Sequence variants of a nanobody designed against an Oxalobacteraceae TNase-like protein

The target is a TNase-like domain-containing protein from Oxalobacteraceae.

Target sequence: MRILLAAFLLIAPLAAHAHKVISVADGDSMTVQVGRNRLKLRLAGIDAPEIKQAFGRQARRSLRQLCSGQDAQYDAIAIDRFGRTVATVRCNGIDAGRTQVERGMAWVSARNDGTLKALETMARNSRRGLWSAQHPVAPWQFRRRTSQDATCHTGPRGGRYQWLNGRKAYGC

Starting nanobody (VHH) sequence, numbered sequentially: QLQLVESGGGLVQAGGSMRLSCAASGSISGYLMGWHRQAPGKQRELVAAIGGGSTYYDDSVKGRFTISRDNTKNTVYLQMNSLKVEDTAVYYCARLGLESPPRDYWGQGTQVTVSS

All structures and outcomes described here are predictions from a structural model and have not been verified by experiment.

Introducing L96I into the binder increases its predicted affinity for the target. This CDR3 residue only grazes target Thr115, as either leucine or isoleucine, so the contacts do not explain the gain. The β-branched side chain may help shape the base of the loop. This variant becomes the baseline.

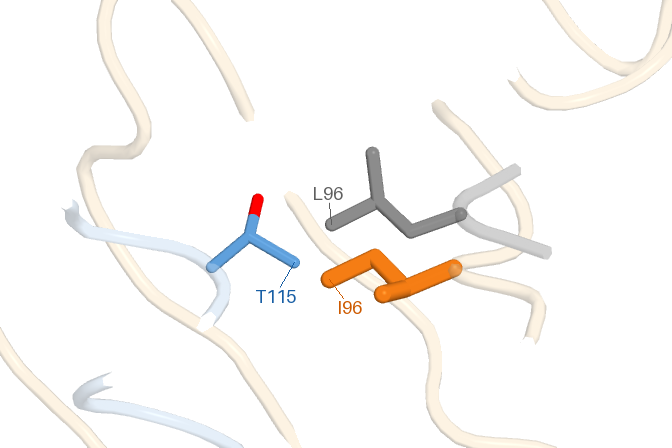
L96I beside target Thr115, with the old side chain in gray, the new one in orange and the target in blue. Only one of the repeated predictions is pictured each time, with dashes for its possible hydrogen bonds; the text follows the consensus of the predictions, so the two can differ.

Under L98E, predicted affinity falls sharply. In the baseline, CDR3 Leu98 rests against target Arg98 and Glu102 and forms a main-chain hydrogen bond with target Asp95. With glutamate, the binder cannot be placed reliably. Lost hydrophobic packing and repulsion from target Glu102 are plausible causes, and the change is dropped.

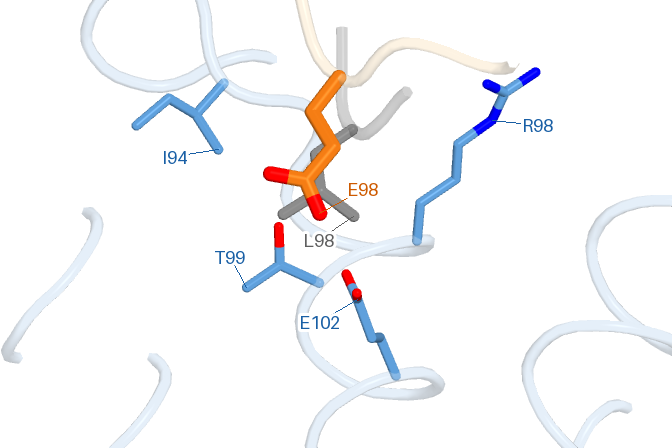
L98E with target Ile94, Arg98, Thr99 and Glu102.

I96N is flagged for a large predicted loss of affinity. Binder Ile96 makes only marginal contact with target Thr115, yet the asparagine variant has no dependable binding mode. A hydrophobic residue may be needed here to support CDR3 itself. The baseline keeps Ile96.

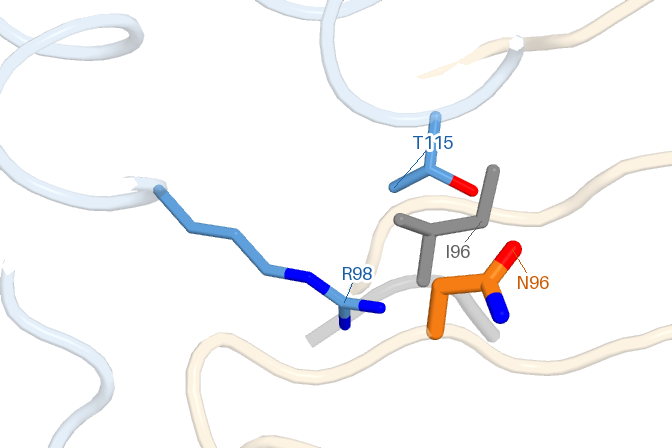
I96N with target Arg98 and Thr115.

Introducing L98Q decreases predicted affinity. Where leucine lies against target Arg98 and Glu102, glutamine only brushes target Ile94, Asp95, Thr99, Glu102 and Leu119, and the main-chain bond to Asp95 is absent. Binder Pro102 gains contact with target Arg90, which apparently does not compensate. The baseline is unchanged.

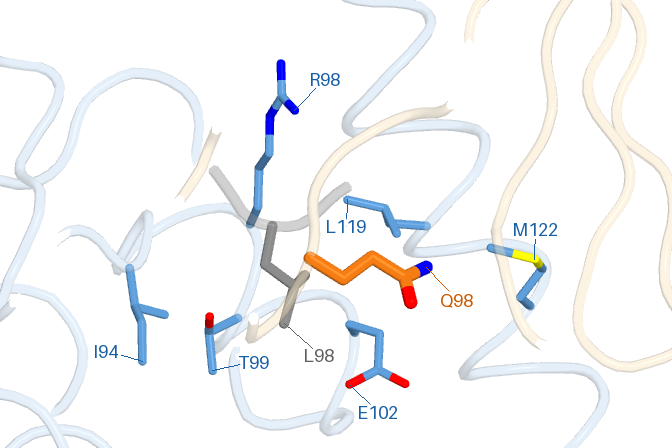
L98Q with target Ile94, Arg98, Thr99, Glu102, Leu119 and Met122.

Under L32W, computed affinity drops steeply. Leu32, in CDR1, sits against the hydrophobic side chains of target Leu119 and Met122, whereas the variant yields no convincing complex. Tryptophan is also hydrophobic, but its indole ring is probably too large for the space. Leu32 is retained.

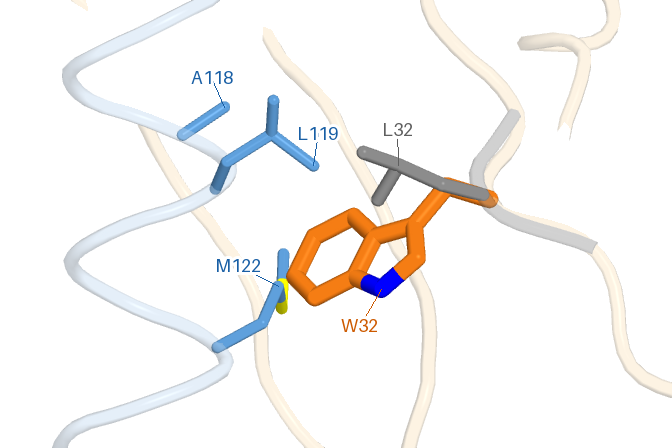
L32W laid onto the baseline pose, with target Ala118, Leu119 and Met122.

L98H is flagged for a predicted loss of affinity. Histidine preserves the contact with target Arg98 and forms a hydrogen bond to target Glu102 in place of leucine's packing, but lacks the main-chain bond to target Asp95. The new polar contact seems to be worth less than the fit of leucine, which stays.

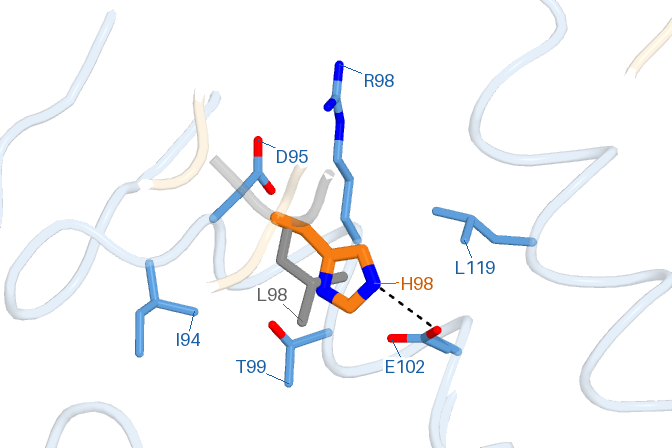
L98H with target Asp95, Arg98, Glu102 and neighboring residues.

Introducing P102E leaves predicted affinity about the same. Neither proline nor glutamate at this CDR3 position makes a persistent target contact in this comparison, which may be why the added charge is tolerated. The change is not carried forward.

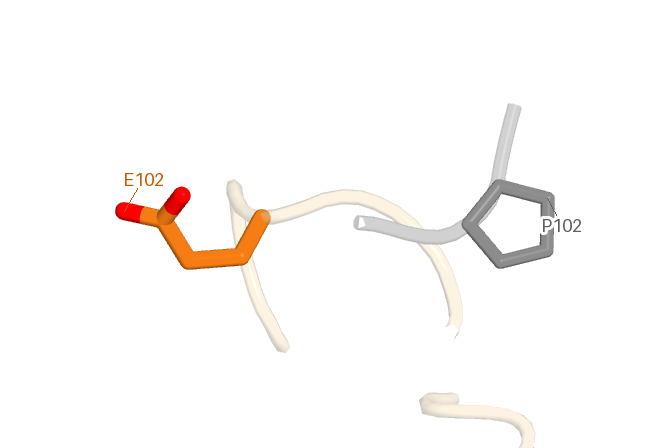
P102E with the baseline binder laid onto the variant's pose and no target residue close enough to draw.

Under L98P, modelled affinity goes far down. Leucine's contacts with target Asp95, Arg98 and Glu102 give way to an uncertain placement of the whole binder. Proline lacks an amide hydrogen and restricts the backbone, so it may distort CDR3 as well as shorten the side chain's reach. The baseline stands.

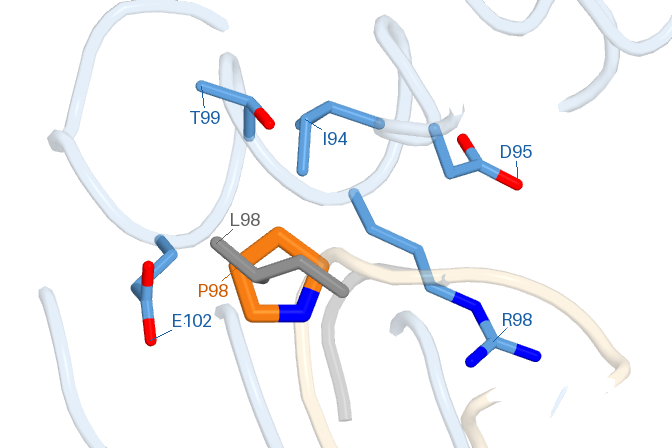
L98P with target Ile94, Asp95, Arg98, Thr99 and Glu102.

S54L is flagged for a large loss of predicted affinity. Ser54, in CDR2, touches target Met122 and hydrogen-bonds to target Asn125. Leucine contacts both, but its side chain cannot form the bond. Although binder Pro102 picks up a contact with target Gly93, the result suggests that position 54 benefits from a polar group. Serine is kept.

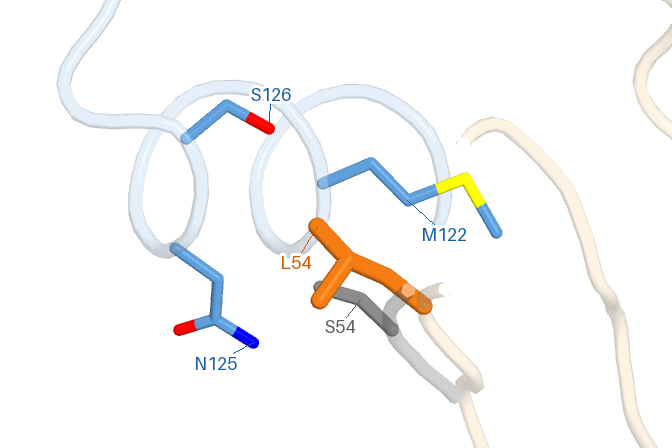
S54L with target Met122, Asn125 and Ser126.

Introducing S54T lowers predicted affinity. Threonine keeps both the contact with target Met122 and the hydrogen bond to target Asn125, and adds packing against the latter. These contacts do not account for the loss, although a branch so close to the backbone may fit the CDR2 loop poorly. The change is not adopted.

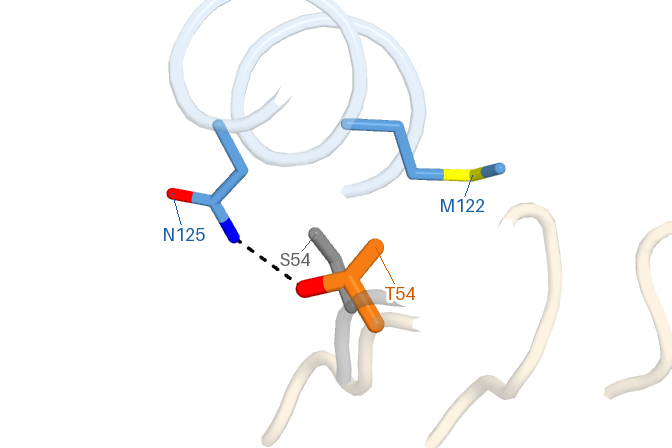
S54T with target Met122 and Asn125.

Under G51E, predicted affinity goes up. Gly51, in CDR2, scarcely reaches target Met122, whereas glutamate lies against it and forms a salt bridge with target Arg128. Elsewhere, binder framework residue Leu46 gains a main-chain hydrogen bond with target Asp113, and binder Tyr56 gains contact with target Thr121. The side chain probably fills space that glycine leaves empty. The baseline now carries G51E/L96I.

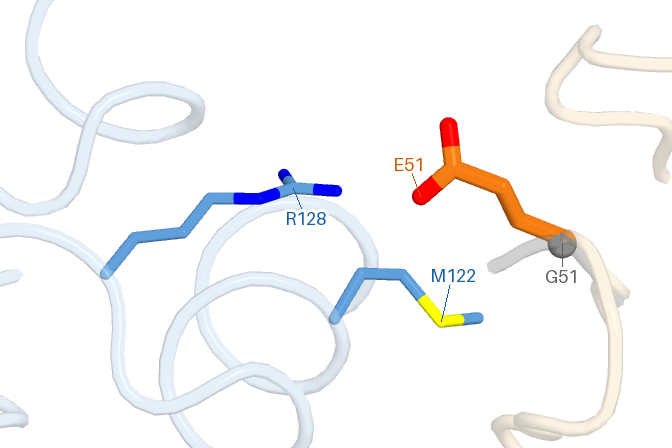
G51E with target Met122 and Arg128.

I96Q/G97E is flagged for a large predicted loss of affinity. In CDR3, Gln96 contacts and hydrogen-bonds to target Thr115, which isoleucine only skims. However, the backbone hydrogen bond from binder Gly97 to target Arg98 is reduced to a glancing contact with Glu97. The bond from binder Leu46 to target Asp113 and the salt bridge from binder Glu51 to target Arg128 also disappear, suggesting a wider shift of the interface. Neither change can be blamed alone, and neither is kept.

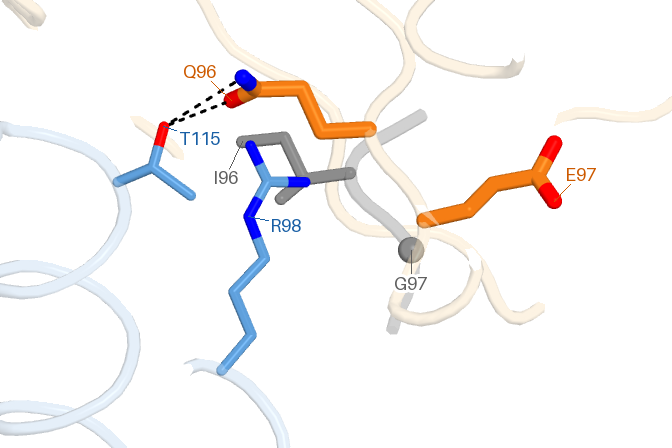
I96Q/G97E with target Arg98 and Thr115.

Introducing E51Y/S54Q into CDR2 increases predicted affinity. Tyr51 gives up the salt bridge to target Arg128 but keeps contact with target Met122 and reaches target Glu102. Binder Ser54 simply rests against target Met122 and Asn125 in this baseline, while the longer Gln54 touches Met122 and hydrogen-bonds to its backbone and to target Ser126. Aromatic rings generally pack well against methionine, and a flexible amide can reach more distant partners, but the two contributions cannot be separated here.

Other contacts rearrange as well. Binder Glu99 gains a salt bridge with target Arg103, and binder Pro102 meets target Gly93. Binder Leu98 trades target Asp95 and Arg98 for target Leu119, against which binder Leu32 no longer packs. Both changes enter the baseline.

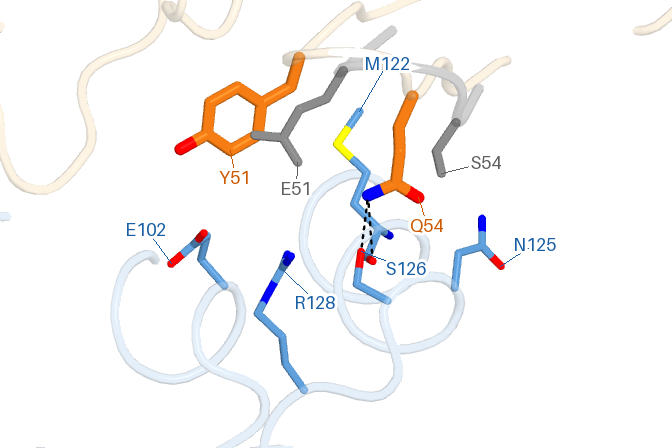
E51Y/S54Q with target Glu102, Met122, Asn125, Ser126 and Arg128.

Under L32V, expected affinity falls sharply. Binder Leu32 now only grazes target Leu119 and Met122, and valine keeps just the faint contact with Leu119. Binder Ile96 gains packing against target Thr115, but binder Gln54 loses its bond to the backbone of target Met122, and binder Glu99 loses contact with target Ile94. Leucine may therefore help position the neighboring loops, and it is retained.

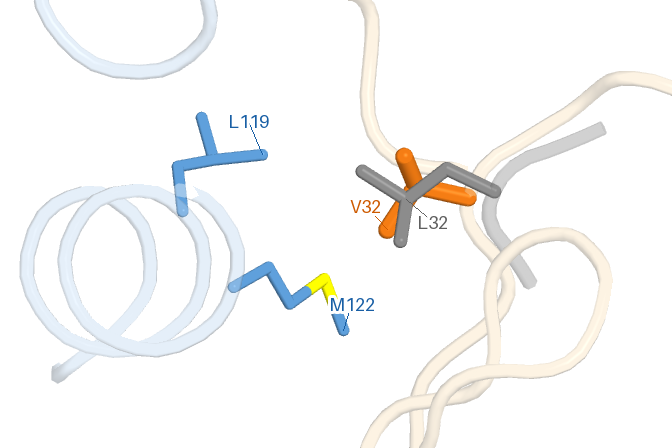
L32V with target Leu119 and Met122.

Y56V/D104Q is flagged for a large loss of computed affinity. In the baseline, CDR2 Tyr56 covers target Lys117, Ala118 and Thr121, and CDR3 Asp104 forms a salt bridge with target Arg98. The variant lacks both the broad ring and the negative charge and has no reliable bound arrangement. Either change or both could be responsible, and both are discarded.

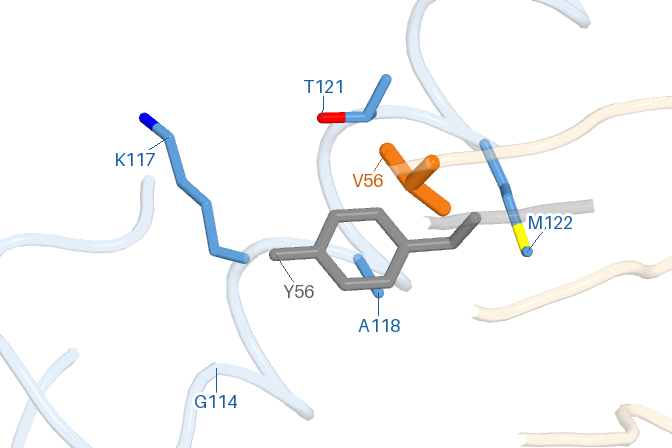
Y56V with target Gly114, Lys117, Ala118, Thr121 and Met122.

Introducing L98G greatly decreases predicted affinity. Binder Leu98 lies against target Glu102 and Leu119 in the baseline, and with glycine no well-defined complex emerges. Removing the side chain probably both costs this packing and loosens CDR3. Leucine is kept.

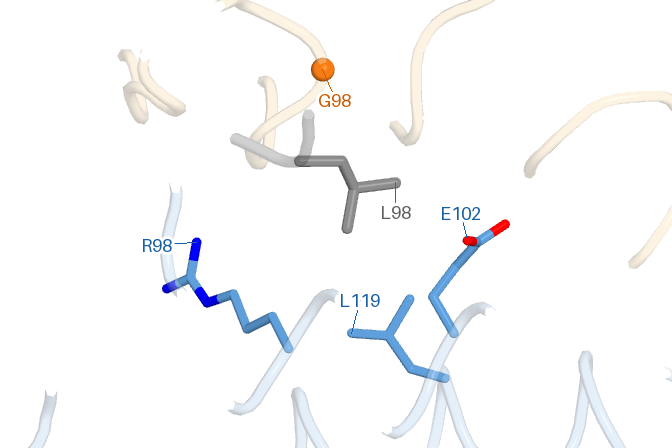
L98G laid onto the baseline pose, with target Arg98, Glu102 and Leu119.

The best design overall carries G51Y/S54Q/L96I relative to the starting nanobody. It is predicted to bind far better than the start, and its interface is modelled with confidence.

Final sequence: QLQLVESGGGLVQAGGSMRLSCAASGSISGYLMGWHRQAPGKQRELVAAIYGGQTYYDDSVKGRFTISRDNTKNTVYLQMNSLKVEDTAVYYCARIGLESPPRDYWGQGTQVTVSS

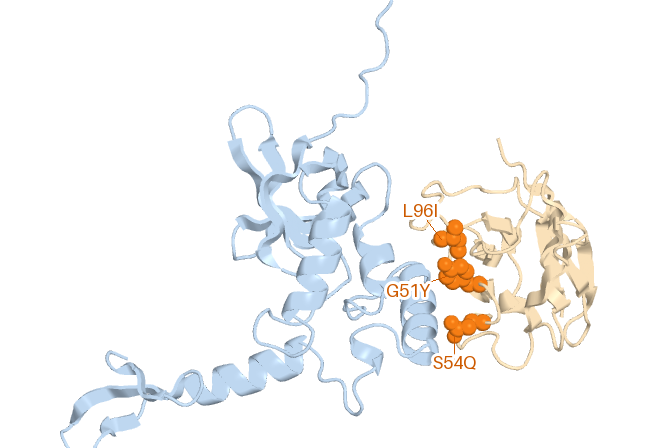
The final complex, with the target in pale blue, the binder in pale orange and the G51Y/S54Q/L96I side chains as orange spheres.

The predictions favor a binder that covers the helical surface around target Glu102, Leu119 and Met122 with nonpolar and aromatic side chains and surrounds them with polar contacts. In CDR2, the favored arrangement pairs aromatic Tyr51 with the long, hydrogen-bonding Gln54 around target Met122, while Tyr56 lies along the same helix. In CDR3, Leu98 is preferred to every replacement tried, the Gly97 backbone and acidic Asp104 engage target Arg98, and acidic Glu99 pairs with target Arg103. Framework Leu46 adds a main-chain bond to target Asp113. Binder Leu32 and Ile96 make little direct contact, yet both positions appear to need an aliphatic side chain of a particular shape.

In the binder, the predictions disfavor polar or acidic residues, proline or glycine at position 98, tryptophan or valine at 32, leucine or threonine at 54, and asparagine at 96, as well as the pairs I96Q/G97E and Y56V/D104Q. They also argue against adding a hydrogen bond at the expense of established packing and backbone contacts.